# Side-chain replacements in a minibinder against a bacterial response regulator

A tyrosine near the start of one target helix was the most distinctive residue of this site, approached by both polar and nonpolar groups from two helices of the binder. The target was a bacterial response regulator containing a CheY-like receiver domain and an AraC-type DNA-binding domain, of which the sequence here may cover only one.

Target sequence: MRALIVDDDFYSRSFLEYILHPYARCDVAVNGEDAVMVFKRALEAGEPYALVFMDLLMPVIDGPRALNEIREIEKDFGLDADGRCKIVITSVLEDGEETHNAMYLGGATSFLQKPVDEKSILAELTRLGCITPEAES

Starting minibinder, 69 residues: SKSPAEYVAELKQKLAKQLVAQFQDPKYADMVQAGLDILASDDPDWMQKFYDLRVELQKQVKAEEAAAQ

Modelled complex:
Amino acid sequence: MRALIVDDDFYSRSFLEYILHPYARCDVAVNGEDAVMVFKRALEAGEPYALVFMDLLMPVIDGPRALNEIREIEKDFGLDADGRCKIVITSVLEDGEETHNAMYLGGATSFLQKPVDEKSILAELTRLGCITPEAES
Amino acid sequence: SKSPAEYVAELKQKLAKQLVAQFQDPKYADMVQAGLDILASDDPDWMQKFYDLRVELQKQVKAEEAAAQ
């Protein structure tokens, strides 16, 4: 599958990319504007992202806007809930207004509280049906 | 086209270079060295440990900046 990682922090992007690399071809975007552009181009090319990781709590206010624009692009393409990508947002605030708005108004699929860890990421992706867990040792 | 081992080696090299470049003040030298030691290890949890160490380093930098005004 293809995954898009939207985060302006090099270490956060590198961590997510490393965790995801056995399962996905990852592309990165450092701001919401580039994320929307890359997402739209991939969808128009017939190679859509199945998964988006997005940091909501950035100094730049374009994370929530990018979320909304991605969902509008999918809607304009005629994708329903079954056909649209999984969007996992990350935030330091567990029950913040921004998290609530993204989940209930913005159309995010899931939320992970920062700092993230590998177990939580893989468990959530398994729950969403994005990955199949590796065989237990 | 890259092997998993080549991918990891290149990633560790990029992370090491960035860590040293970002935290040059001698007060962080012990934590920077701890980060480099994590990257040099064969620990299967190296990426999580490195991420956690960098989170801690960033907290210290922000605390220093707040104190300096």

All structures and effects on binding were computed from a model of the interface, and none was measured.

In the starting design, that tyrosine, target Tyr11, met Leu15, Gln18, Leu19 and Gln22 from binder helix 1, and Phe50 and Arg54 from helix 3. Target Phe15 lay against binder Met47, Gln48 and Tyr51, and target Tyr18 against binder Leu11, Trp46 and Met47. Each trial made one replacement in the best design so far, the incumbent, and was judged against it.

## Trial 1: Q22L

Edited by Q22L, the binder was predicted to bind far less strongly. Gln22, in binder helix 1, had formed a hydrogen bond to target Tyr11, whereas the leucine variant could not be placed reliably on the target. A leucine side chain cannot form hydrogen bonds, so losing this polar contact was a plausible cause. The starting design remained the incumbent.

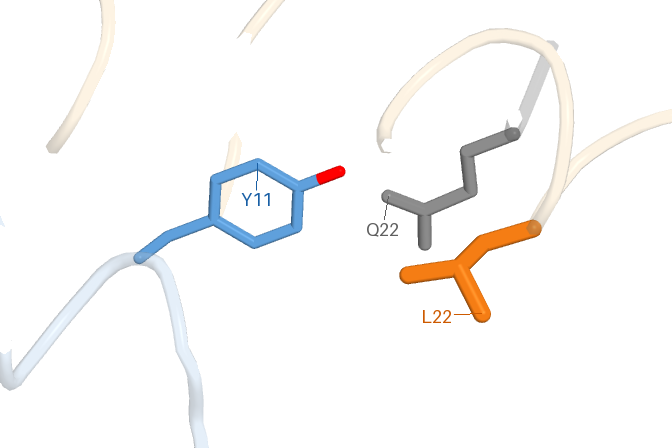
Q22L beside target Tyr11, with the old side chain in gray, the new one in orange and the target in blue. Each close-up shows one of several predicted models, with close polar atoms joined by dashes; the discussion ignores those that don't recur across predictions.

## Trial 2: V8A

Against the incumbent, V8A won on predicted affinity and was carried forward. Valine and alanine at this helix 1 position both only grazed target Tyr18, so the contacts did not explain the gain. Alanine is smaller and suits a helix better than β-branched valine, and either property may have helped.

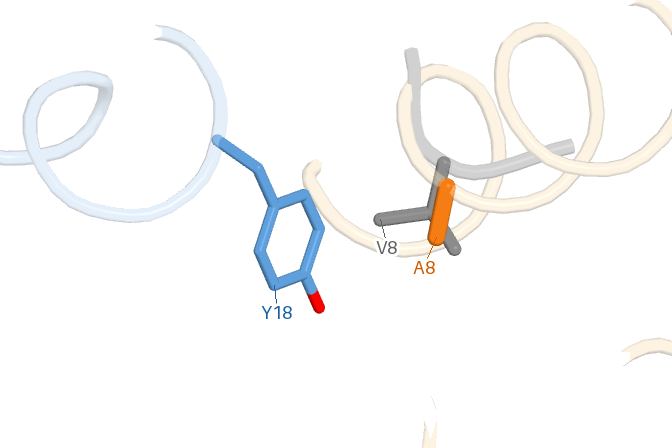
V8A beside target Tyr18.

## Trial 3: W46F

W46F was expected to make binding neither appreciably stronger nor weaker. In the incumbent, Trp46 of helix 3 rested against target Tyr18 and hydrogen-bonded to it. Phenylalanine preserved the packing without the bond, which suggested that the aromatic contact was sufficient here. The incumbent kept Trp46.

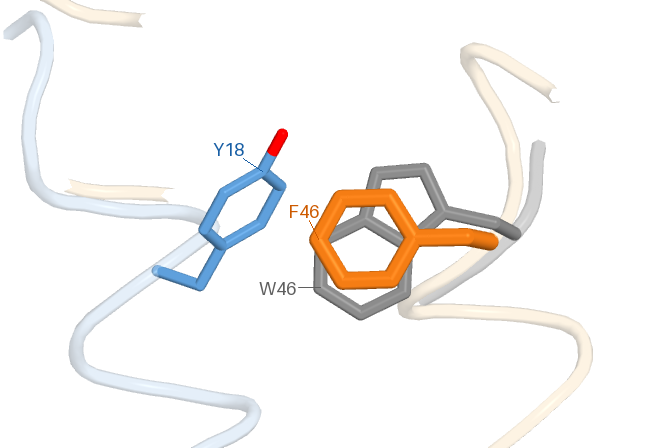
W46F beside target Tyr18.

## Trial 4: M47F

In the model, M47F rendered the binder far less sticky toward the target. Met47 of binder helix 3 had lain against target Phe15 and Tyr18, and with phenylalanine no dependable bound arrangement emerged. A flexible methionine can probably adapt to those two rings more easily than a rigid third ring can. Met47 stayed.

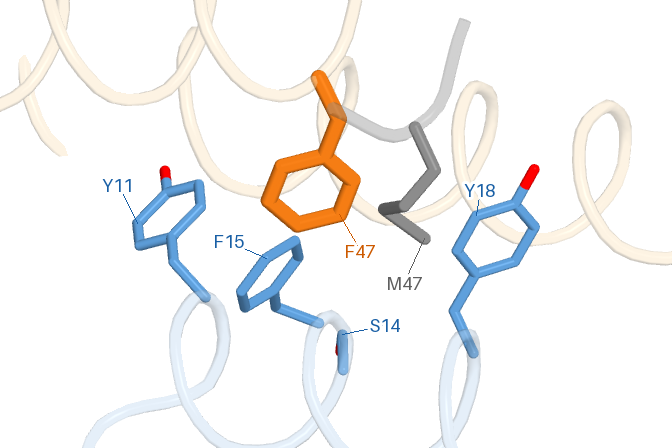
M47F with target Tyr11, Ser14, Phe15 and Tyr18.

## Trial 5: Q48F

Predicted affinity for Q48F was severely compromised. Gln48 of binder helix 3 had touched target Phe15 and Asp117 while hydrogen-bonding to the backbone of target Glu118. The variant's position on the target was uncertain, perhaps because a bulky hydrocarbon ring could neither supply that bond nor suit the acidic surroundings. The replacement was dropped.

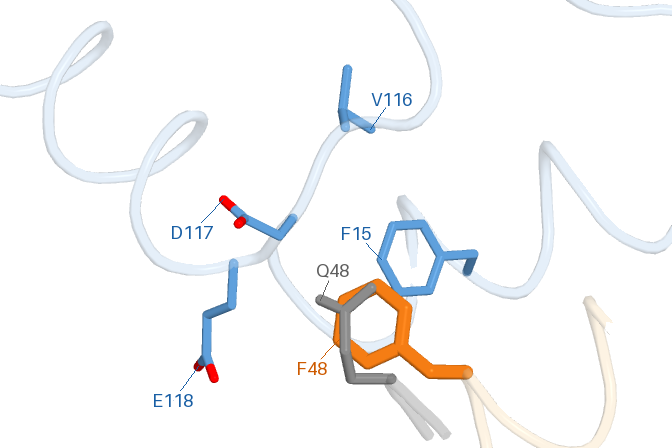
Q48F with target Phe15, Val116, Asp117 and Glu118.

## Trial 6: Q48H

With Q48H, the binder was predicted to hold the target far less strongly. No convincing complex replaced the one in which glutamine met target Phe15, Asp117 and Glu118. Histidine can form hydrogen bonds, so polarity alone seemed insufficient, and both rings tried here may have lacked the reach and flexibility of glutamine. Gln48 was retained.

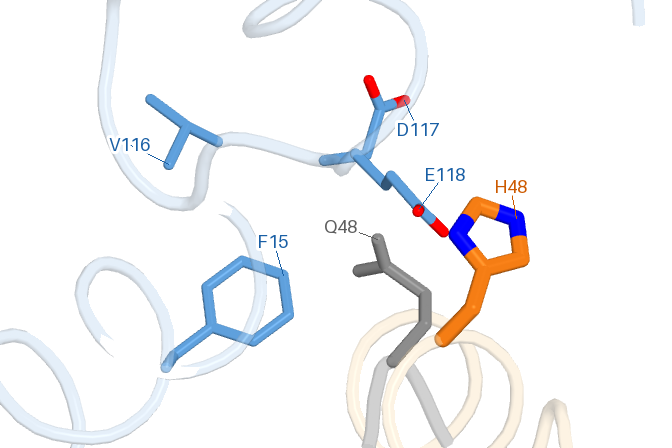
Q48H with target Phe15, Val116, Asp117 and Glu118.

## Trial 7: K14R

The K14R variant roughly tied with the incumbent on computed affinity. Lysine at this helix 1 position only brushed target Phe10, and arginine did the same. Exchanging one long, positive side chain for another at the rim of the interface apparently mattered little, and the binder kept Lys14.

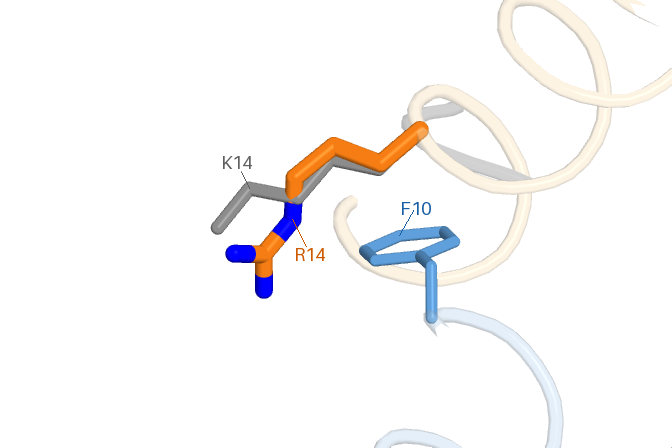
K14R beside target Phe10.

## Trial 8: A8Y

There was reason to expect much weaker binding from A8Y. Binder Ala8 had scarcely reached target Tyr18, and the tyrosine variant gave no trustworthy placement from which to read new contacts. A large ring may have crowded this end of helix 1 against the target. Ala8 stayed.

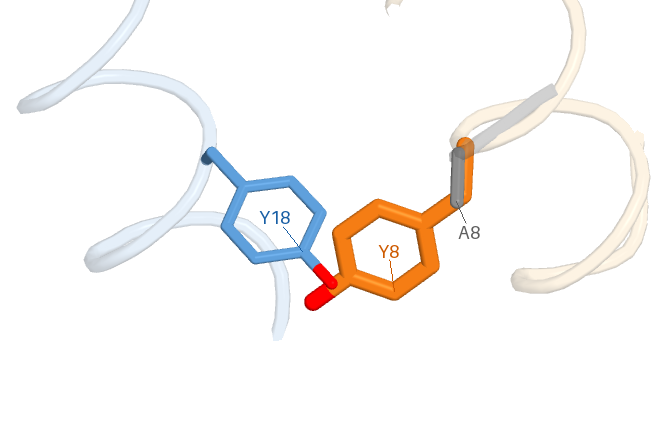
A8Y beside target Tyr18, with the variant laid onto the earlier design's pose.

## Trial 9: F50W

F50W left the modelled binder much less sticky toward the target. Phe50 of binder helix 3 had pressed against target Tyr11, but with tryptophan the binding geometry was unresolved. Both side chains are aromatic, so the size or shape of the indole was the likelier problem. Phe50 was kept.

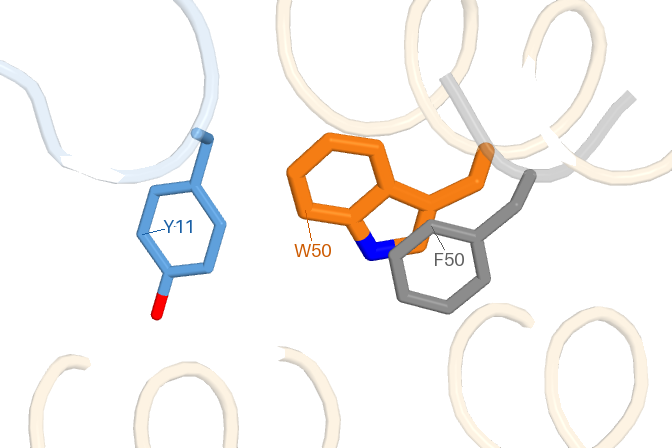
F50W beside target Tyr11.

## Trial 10: Q22M

For Q22M, computed affinity fell sharply. The hydrogen bond from binder Gln22 to target Tyr11 was given up, and no well-defined complex was found. Methionine resembles glutamine in length and flexibility but is largely nonpolar, so this result and that of leucine both pointed to a need for a polar tip. The incumbent was unchanged.

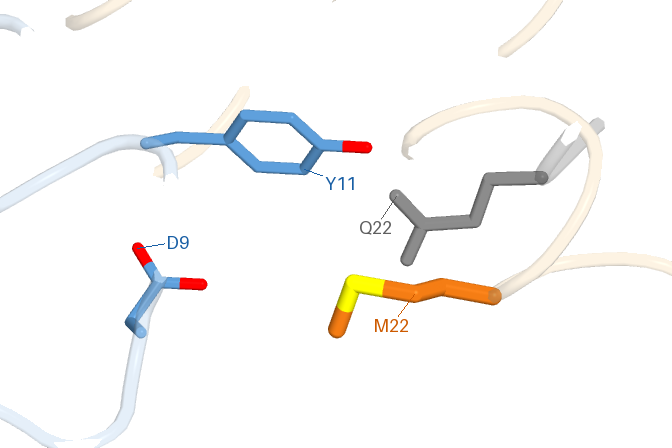
Q22M with target Asp9 and Tyr11.

## Trial 11: Y51M

Once edited by Y51M, the binder was expected to bind far less strongly. Tyr51 of binder helix 3 had spanned target Phe15, Pro115 and Val116, linking a helix and a loop of the target. The methionine variant had no reliable fit, possibly because a narrow chain could not cover the same surface as a broad ring. Tyr51 remained.

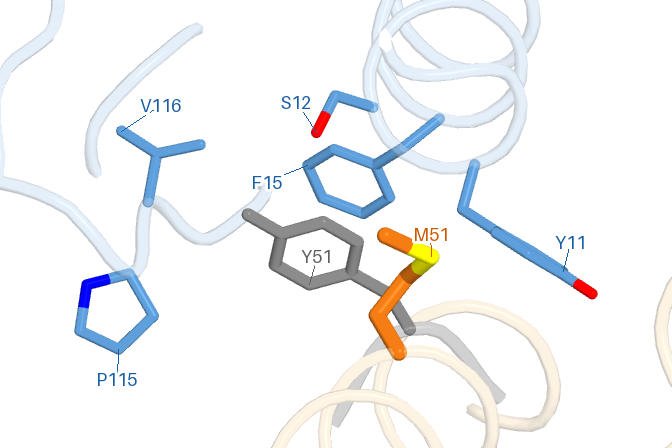
Y51M with target Tyr11, Ser12, Phe15, Pro115 and Val116.

## Trial 12: Q22D

The Q22D variant won on predicted affinity by a wide margin. Like glutamine, binder Asp22 hydrogen-bonded to target Tyr11, but it also packed against that residue, as binder Tyr51 now did too. A carboxylate is a good acceptor for a tyrosine hydroxyl, and the shorter side chain may have allowed a closer fit. The new incumbent carried V8A and Q22D.

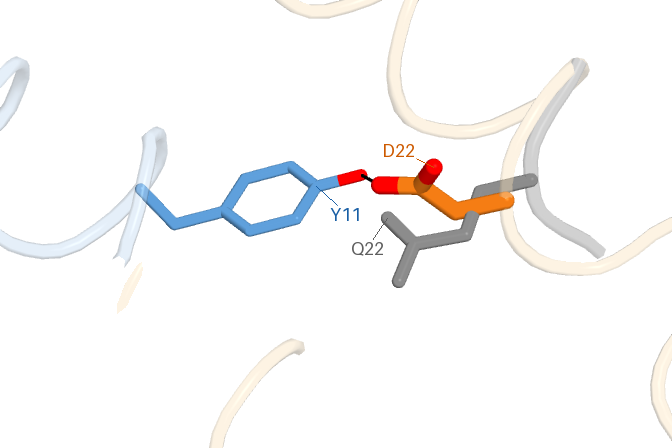
Q22D beside target Tyr11.

## Trial 13: A8F

A8F was expected to make binding weaker. Where alanine had only skimmed target Tyr18, phenylalanine lay against both Tyr18 and His21, and binder Lys14 gained contact with target Phe10. However, binder Tyr7 lost its packing with target Tyr18 and His21, and binder Leu11 lost its own with Tyr18. The ring seemed to displace useful neighbors, in keeping with a preference for a small residue here. Ala8 was retained.

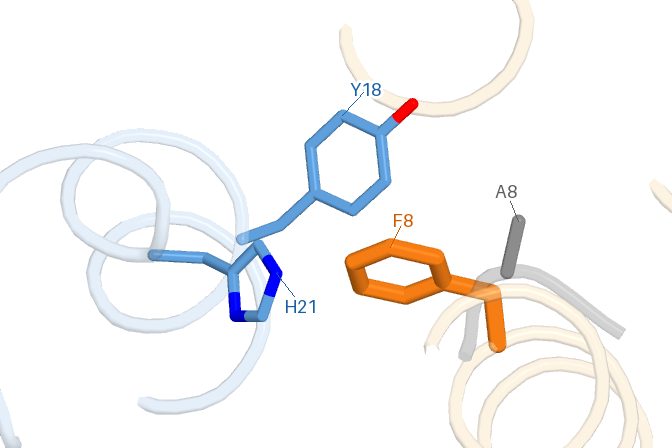
A8F with target Tyr18 and His21.

## Trial 14: F23G

As modelled, F23G made the binder less sticky toward the target. Phe23, in the binder loop after helix 1, had made only marginal contact with target Tyr11, and glycine made no lasting contact at all. So small a change hardly explained the result, although glycine may also have loosened the loop. Phe23 stayed.

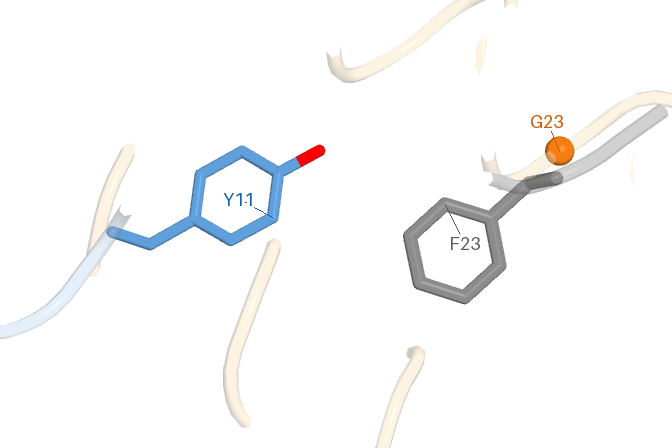
F23G beside target Tyr11.

## Trial 15: R54E

Predicted affinity for R54E was essentially unaltered. Arg54 of binder helix 3 had formed a salt bridge with target Asp9 and leaned on target Tyr11. Glutamate kept the Tyr11 contact but put a negative charge near Asp9, while binder Tyr51 gained a hydrogen bond to target Ser12. Either the salt bridge was worth little or the new bond offset its loss. The replacement was not carried forward.

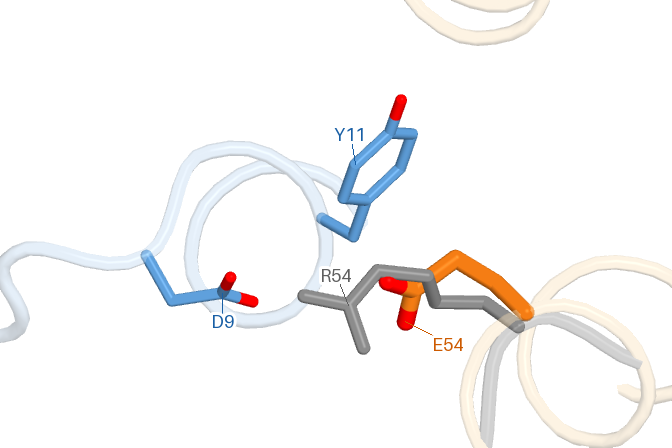
R54E with target Asp9 and Tyr11.

## Trial 16: R54T

With R54T, the binder was predicted to bind more strongly. Threonine gave up the salt bridge to target Asp9 but still touched target Tyr11. Elsewhere, binder Gln58 gained a hydrogen bond to Asp9, binder Phe23 settled against Tyr11, and binder Met47 reached target Ser14. A compact, neutral side chain may have let its neighbors approach without the repulsion expected from glutamate. R54T joined the incumbent.

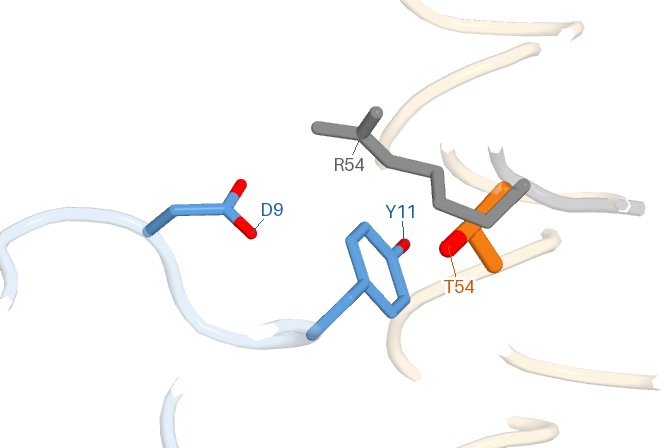
R54T with target Asp9 and Tyr11.

## Trial 17: M47F

Against this newer incumbent, M47F lost on predicted affinity, though less heavily than in trial 4. Phenylalanine contacted target Ser14, Phe15 and Tyr18 just as methionine had, but the hydrogen bond between binder Trp46 and target Tyr18 disappeared. Since W46F had shed that bond at no clear cost, its loss here was perhaps a symptom of poorer fit around the rigid ring. Met47 was kept.

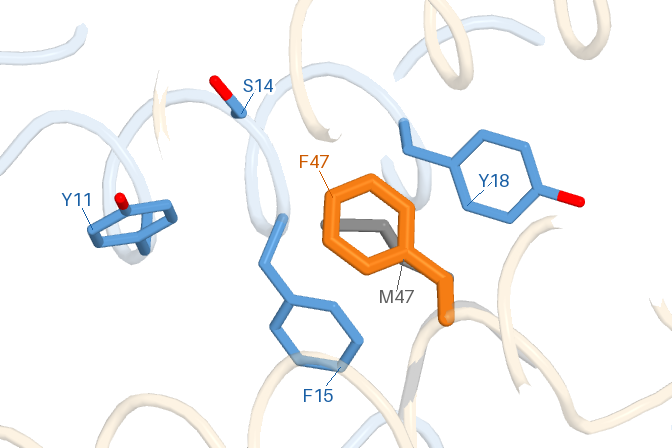
M47F with target Tyr11, Ser14, Phe15 and Tyr18.

## The design with V8A, Q22D and R54T

The best design overall combined V8A, Q22D and R54T. Its interface was modelled with confidence, and it was predicted to bind far more strongly than the starting design.

Final sequence: SKSPAEYAAELKQKLAKQLVADFQDPKYADMVQAGLDILASDDPDWMQKFYDLTVELQKQVKAEEAAAQ

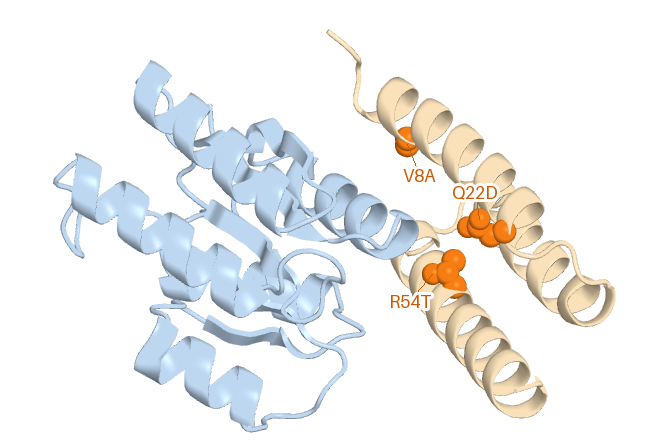
The whole final complex, with the target in pale blue, the binder in pale orange and the side chains changed by V8A, Q22D and R54T as orange spheres.

## What this target wanted from a binder

The predictions favored a close enclosure of target Tyr11. Binder position 22 needed a hydrogen-bonding side chain, with aspartate well ahead of glutamine, and position 50 suited phenylalanine over tryptophan. Binder Phe23 and a compact, neutral Thr54 added to the enclosure, while Gln58 met target Asp9 with no salt bridge required.

Around target Phe15, Tyr18 and the nearby loop, the predictions favored a flexible Met47, the amide of Gln48 and the broad ring of Tyr51, all on binder helix 3. Either tryptophan or phenylalanine served at position 46. On helix 1, a small residue did best at position 8, leaving binder Tyr7 and Leu11 against the target, and position 14 accepted lysine or arginine.

The choices to avoid in the binder, by these predictions, were nonpolar side chains at 22, aromatic rings at 8, 47 or 48, a larger ring at 50, methionine at 51 and glycine at 23.